# Mutating a minibinder against a Lactococcus Spx/MgsR protein

The target is an Spx/MgsR family RNA polymerase-binding regulatory protein from Lactococcus.

Target sequence: MSDEVIKVYYSVGRKSATVRKLEKWFQMHQMEYQLLTFGSLTQKELLNILYLTDQGFSDIIRSKIKNPSLNKLLNQAIDKYTVPEMLDFLLEHHYLLKSPIAIKDHKLQIGYNEEELRQFIHRERRIVEQRYHFSQ

Starting binder sequence: MSEEEKLVKKMKKLAEKVDSEESYRSALDEMSDILLSHDASQELLKAYIEIAKEAAKRYRRLKR

The predicted pose of the binder on its target:
Amino acid sequence: MSDEVIKVYYSVGRKSATVRKLEKWFQMHQMEYQLLTFGSLTQKELLNILYLTDQGFSDIIRSKIKNPSLNKLLNQAIDKYTVPEMLDFLLEHHYLLKSPIAIKDHKLQIGYNEEELRQFIHRERRIVEQRYHFSQ
Amino acid sequence: MSEEEKLVKKMKKLAEKVDSEESYRSALDEMSDILLSHDASQELLKAYIEIAKEAAKRYRRLKR
């Protein structure tokens, strides 16, 4: 697992400016990453993202949902569904998830934050080549 | 003791037994299976998040 690339999950219908900023940041730091859609997530993978959060589901659910019917459905589900029910609900409605979500090993980044993104550099990145190597 | 209180104790025991990278990953996997197989309430999820973070702290101390 320690040699895996950073996985970046995003919403296909919402490749936002934030996703592009994240890609640019990884490219500028010569870091390998893989773009994946939320459609590729399993129930267990989504649960594994949750344990890396501070607050659970509320940390990964979008704060602004334009669809009033979906907002109502989400409000009826949140805090009342069991964990498996909530996982299934979100996987059926993956546009409710914040995008992007970047993960590697035990490191998690939701959205774009330059200070937080440095976690991927300081703990997992190895630069074995000297200061003038070309290593793409 | 409620069923979920028993599950919390089980997860805490798994976290306390972490002594290697292998046992850490196995503990997280077992805790995930507990949540998925028992119709876990969101209260149990909150306990899981806290226990998983304690297991991670324990594992980091062991790497020294």

All structures and binding effects described here are computed predictions, not laboratory measurements.

## Step 1: A to S at position 52

Mutating A to S at binder position 52 is predicted to leave affinity about as it is. Both residues rest against target Y51 from helix 3, so the added hydroxyl seems tolerated without contributing. The starting design remains the running best.

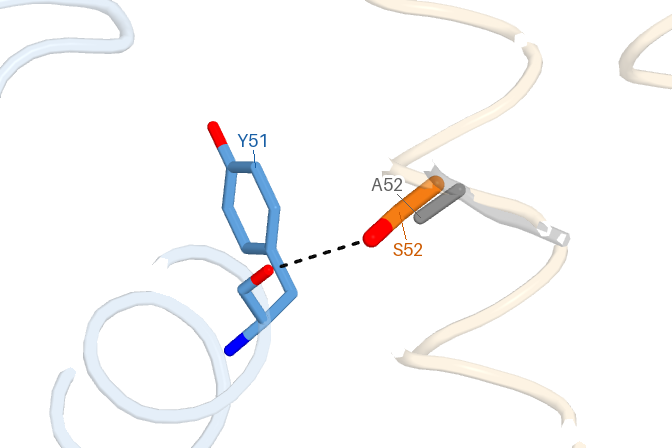
A to S at position 52 beside target Y51, with the old side chain gray, the new one orange and target residues blue. Here and below, any dashes link polar atoms that lie close in one sampled model; the discussion ignores those that don't recur across predictions.

## Step 2: L to Y at position 35, A to I at position 40

Modeled together, L to Y at position 35 and A to I at position 40 appear to impair binding severely. Originally, binder L35 in helix 2 touches target L47, and loop residue A40 meets target V83. The variant cannot be placed reliably. Added bulk may be responsible, but neither mutation is isolated, and both are dropped.

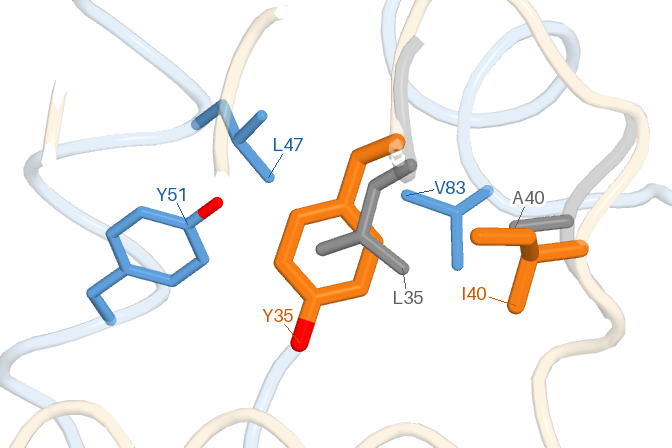
L to Y at position 35 and A to I at position 40, with target L47, Y51 and V83.

## Step 3: A to H at position 40

Versus the running best, the variant with A to H at position 40 is predicted to bind far more weakly. Histidine keeps the backbone hydrogen bond to target V83 but loses alanine's packing against it. Binder L45 also leaves V83, and binder S32 loses its hydrogen bond to target N48. The ring may fit poorly where the backbones meet.

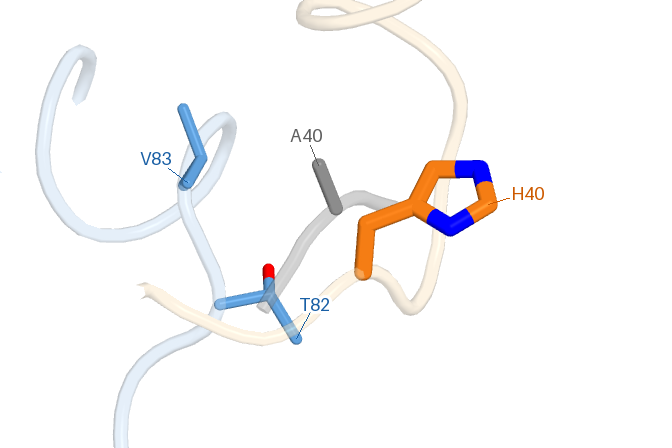
A to H at position 40, with target T82 and V83.

## Step 4: R to K at position 25

The variant with R to K at position 25 gives roughly equal predicted affinity. In helix 2, arginine only grazes target M1, while lysine lies against it and preserves the positive charge. The closer contact brings no evident benefit, so R25 stays.

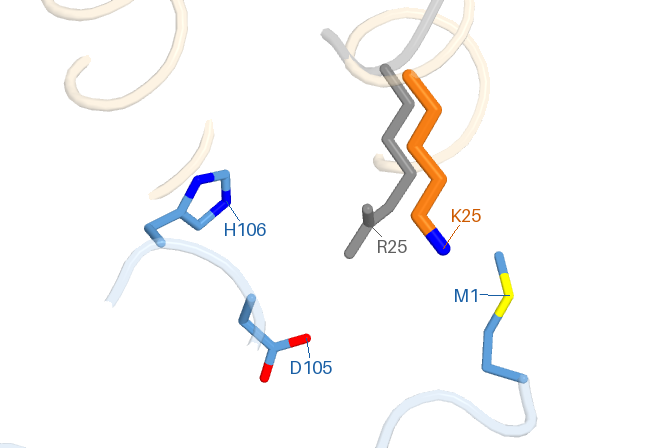
R to K at position 25, with target M1, D105 and H106.

## Step 5: L to F at position 45

With L to F at position 45 on the binder, predicted binding is sharply down. From helix 3, leucine contacts target F57 and V83, and phenylalanine additionally reaches L47 and L50. However, binder S32, L36 and Y48 lose contacts with target N48, K44 and L47, respectively. The larger ring plausibly enters this hydrophobic patch at its neighbors' expense.

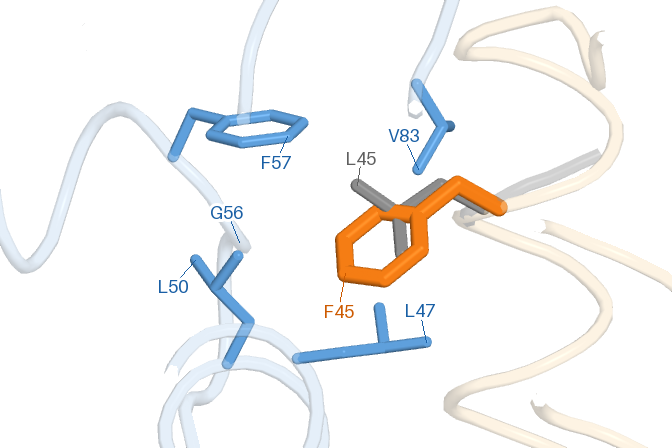
L to F at position 45, with target L47, L50, F57 and V83.

## Step 6: A to P at position 40

The binder carries A to P at position 40, and computed affinity decreases relative to the running best. Proline retains both the backbone bond and the packing with target V83, and adds P84. As with histidine, though, binder S32 loses target N48 and binder L45 loses target V83. A stiffer loop may seat the flanking helices differently.

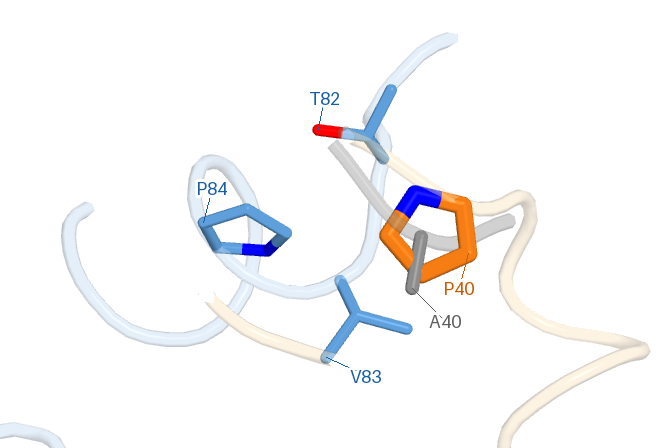
A to P at position 40, with target T82, V83 and P84.

## Step 7: A to G at position 40

Mutating A to G at position 40 is predicted to weaken affinity. The backbone bond to target V83 survives, but the methyl group's packing disappears. Among other shifts, binder R25 gains a salt bridge to target D105, while binder Y24 and S32 lose target H106 and N48. Alanine may suit this loop by being small without glycine's flexibility or proline's constraints.

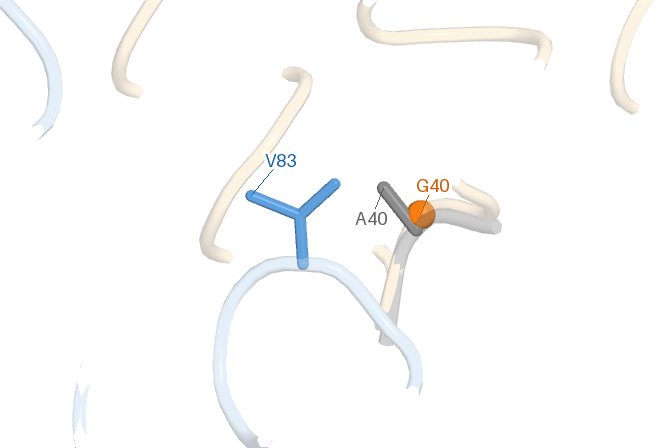
A to G at position 40, with target V83.

## Step 8: D to S at position 39

The modeled mutation is D to S at position 39, and it appears to leave binding essentially unaffected. Either loop residue only brushes target T82 and P84, suggesting that the negative charge matters little here. The starting design is still the running best.

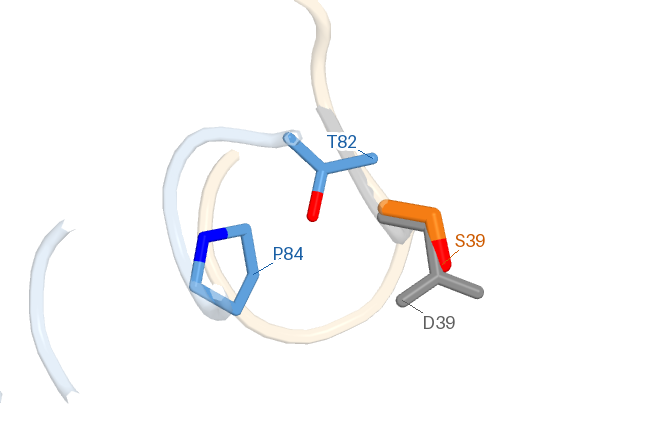
D to S at position 39, with target T82 and P84.

## Step 9: L to N at position 36, I to Q at position 49

Versus the running best, the variant with L to N at position 36 and I to Q at position 49 is expected to bind much more weakly. Binder L36 in helix 2 lies against target Q43, K44 and L47, while binder I49 in helix 3 skims the surface around target Y51. With two polar amides in their place, no dependable complex emerges. Lost hydrophobic surface at either site could be the cause.

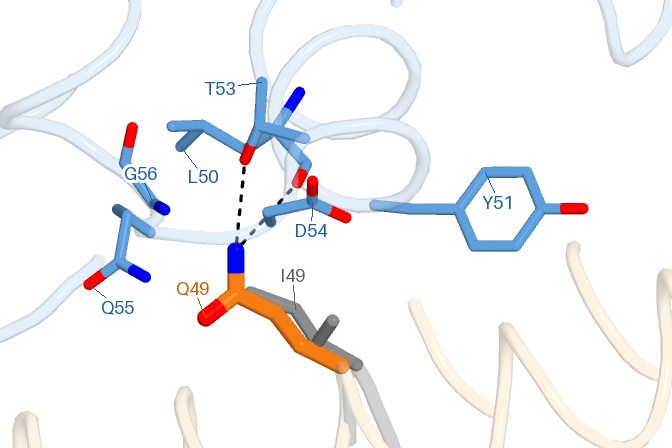
I to Q at position 49, with target L50, Y51, T53 and G56.

## Step 10: L to E at position 45

The variant with L to E at position 45 shows a large predicted affinity loss. Leucine sits against target F57 and V83, whereas the glutamate variant has no reliable bound arrangement. Burying a charge among these nonpolar side chains is probably costly.

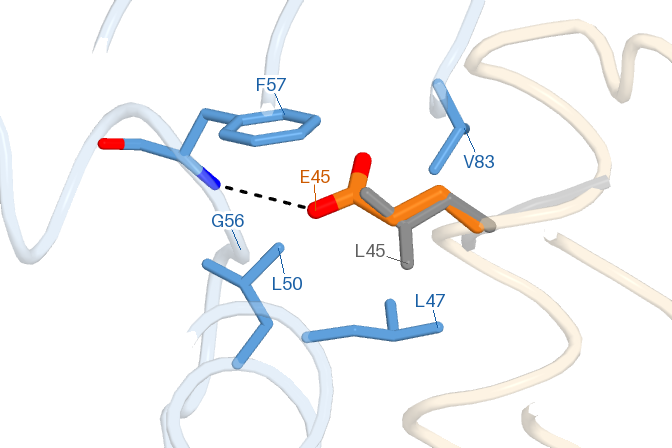
L to E at position 45, with target L47, L50, F57 and V83.

## Step 11: L to I at position 36, S to P at position 41

With L to I at position 36 and S to P at position 41 on the binder, predicted binding is up. Isoleucine keeps target Q43 and L47 but releases K44. The loop proline, like serine, has only glancing contact.

Binder Q42 gains packing with target M86 and a hydrogen bond to the A77 backbone, and binder L45 reaches target L50. Binder A40 and L45 stop packing against target V83, and the binder's S32 bond to target N48 goes, so these contacts are evidently dispensable. Proline may favorably shape the turn into helix 3, but neither mutation can be credited alone. Both enter the running best.

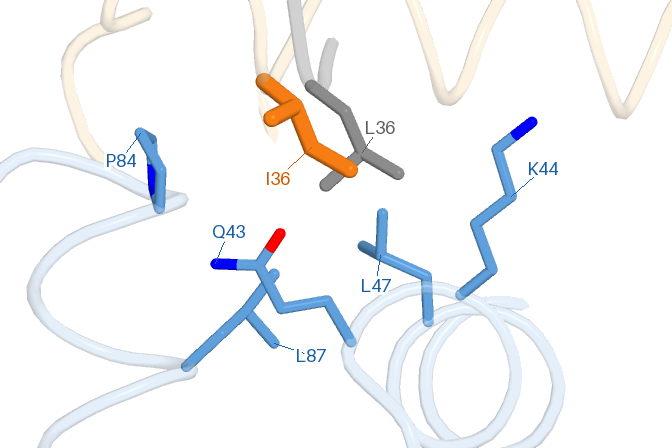
L to I at position 36, with target Q43, K44 and L47.

## Step 12: R to K at position 25, P to R at position 41

The binder carries R to K at position 25 and P to R at position 41, and computed affinity decreases. Position 25 loses the contact it now makes with target M1, arginine at 41 scarcely reaches target V83, and binder Y24 leaves target H106. Since lysine alone is neutral in step 4, suspicion falls on removing proline, although the background differs.

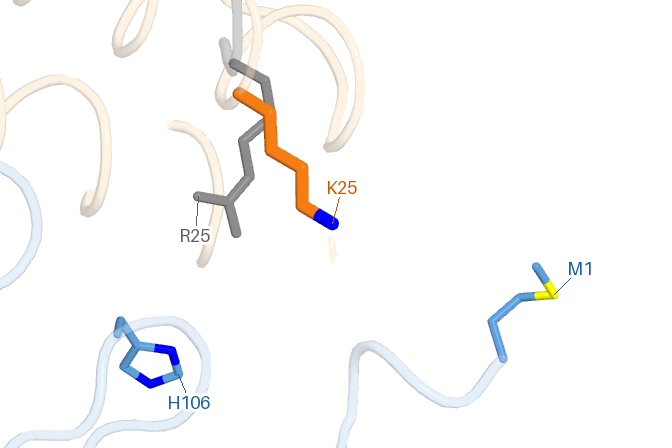
R to K at position 25, with target M1 and H106.

## Step 13: P to W at position 41, L to M at position 45

Mutating P to W at position 41 and L to M at position 45 is predicted to weaken affinity greatly. Tryptophan merely skims target K80 through V83. Methionine keeps target L50 and F57 and trades G56 for L47 and V83, while binder D39 and K46 lose target T82 and Q55. Either a looser loop or altered packing could be responsible.

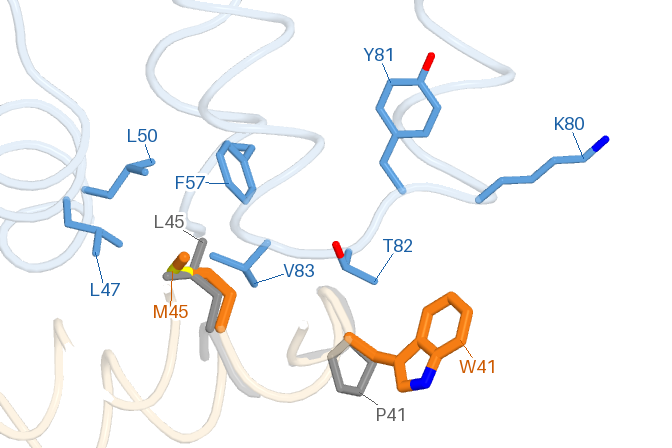
P to W at position 41 and L to M at position 45, with target L47, L50, F57 and K80 through V83.

## Step 14: A to M at position 56

The modeled mutation is A to M at position 56, and it appears to enhance binding. Alanine in helix 3 makes no consistent target contact, whereas methionine reaches target H106. Binder E21 also gains packing there, while binder R60 loses it and R25 leaves target M1. The long, flexible side chain probably spans a gap that alanine cannot. M56 joins the running best.

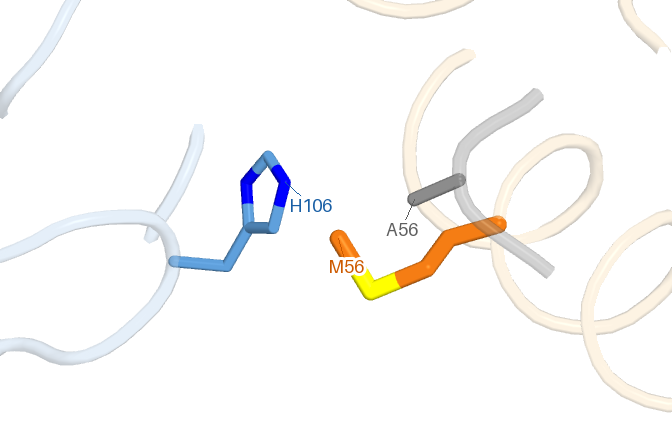
A to M at position 56, with target H106.

## Step 15: L to M at position 28

Versus the running best, the variant with L to M at position 28 is predicted to be the weaker binder. Both residues meet target Y51 from helix 2. Binder L35 gains target L47, but binder E21 and Y24 lose their contacts with target H106. The cost may therefore come from a shift of the helix.

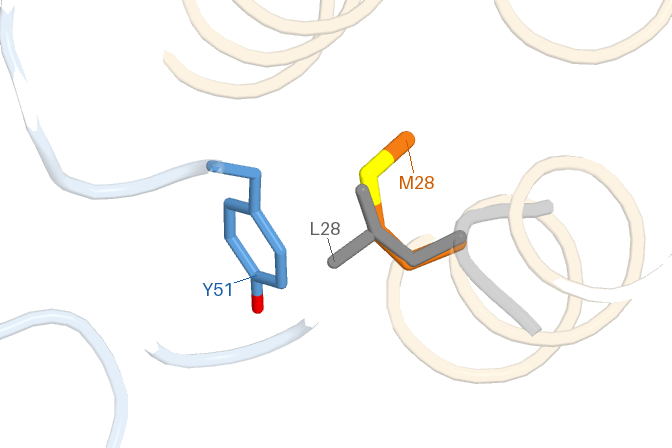
L to M at position 28, with target Y51.

## Step 16: D to E at position 33, I to T at position 49

The variant with D to E at position 33 and I to T at position 49 shows a large predicted affinity loss. Position 33 in helix 2 keeps its salt bridge to target K44, and position 49 still touches target Y51. Elsewhere, binder E21 and L45 lose target H106 and G56, while binder Y24 and L35 gain contacts. These mixed changes do not explain the size of the loss.

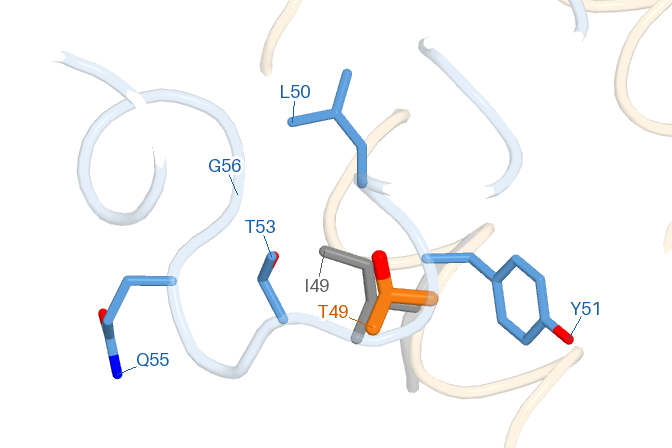
I to T at position 49, with target L50, Y51, T53 and G56.

## Step 17: L to E at position 45

With L to E at position 45 on the updated binder, predicted binding is far down. Glutamate keeps target G56 and F57 and hydrogen bonds to the F57 backbone, but loses leucine's contact with L50. Consistent with step 10, the new bond probably cannot repay the cost of stripping water from a carboxylate.

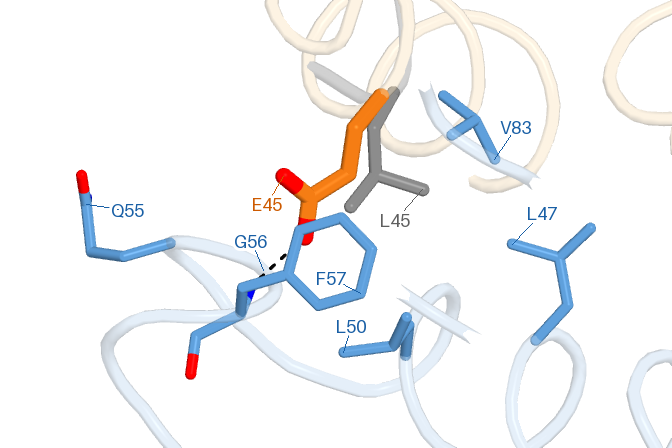
L to E at position 45, with target L50, G56 and F57.

## Step 18: L to Q at position 28

The binder carries L to Q at position 28, and computed affinity increases relative to the running best. Glutamine lies against target Y51 as leucine does. Binder M31 now joins it there, and binder S32 touches target L47 and regains its hydrogen bond to N48. Binder E21 loses target H106, and binder L45 loses target L50. Since similarly sized methionine fares worse, the polar amide may help helix 2 settle along this surface. Q28 is kept.

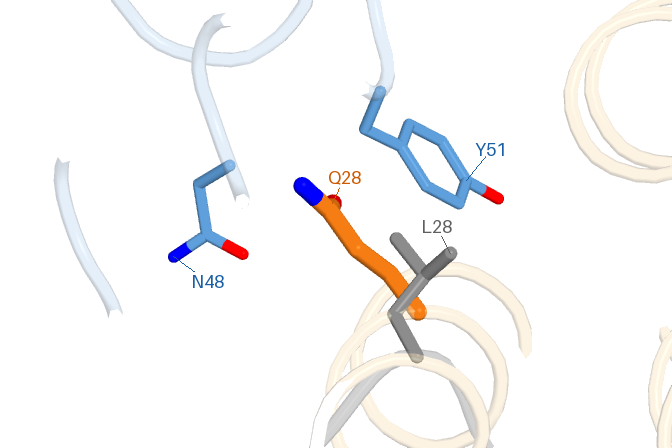
L to Q at position 28, with target N48 and Y51.

## The final design

The overall best design combines L to Q at position 28, L to I at position 36, S to P at position 41 and A to M at position 56. It is predicted to bind far better than the start, with a confidently modeled interface.

Final binder sequence: MSEEEKLVKKMKKLAEKVDSEESYRSAQDEMSDILISHDAPQELLKAYIEIAKEAMKRYRRLKR

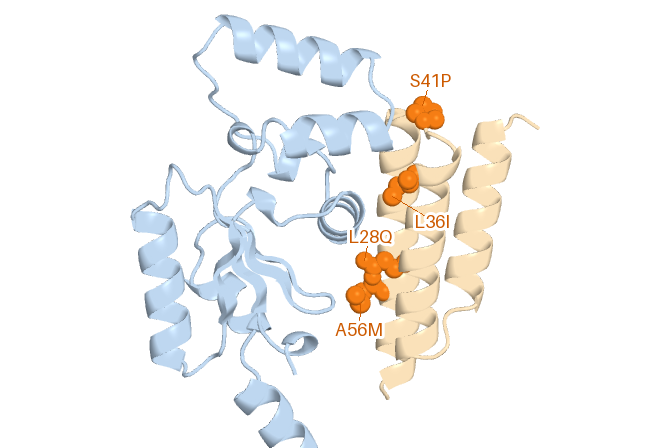
The final complex, with the target pale blue, the binder pale orange and side chains that differ from the start as orange spheres.

## What the predictions favor

The predictions favor closely fitted nonpolar side chains over target L47, F57 and V83, supplied by binder L35, I36, L45 and Y48. Binder Y24, M31, Y48 and A52 surround target Y51, together with position 28, where glutamine outperforms leucine and methionine. At position 56, methionine's reach to target H106 is preferred over alanine.

Polar contacts frame this core. Binder D29 and D33 pair with target K44, binder K53 and R25 pair with target D54 and D105, and binder Q42 hydrogen bonds to the target backbone at A77, I78 and Y81. Their individual contributions are not established. In the binder's loop, the predictions favor alanine at 40, bonded through its backbone to target V83, and proline at 41 in combination with I36.

They disfavor phenylalanine or glutamate at position 45, and histidine, proline or glycine at 40. Polar replacements at 36 and 49 and large aromatics at 35 and 41 also look risky, though that evidence comes only from paired mutations. Overall, a side chain's fit with its neighbors appears to matter more than how many target residues it touches.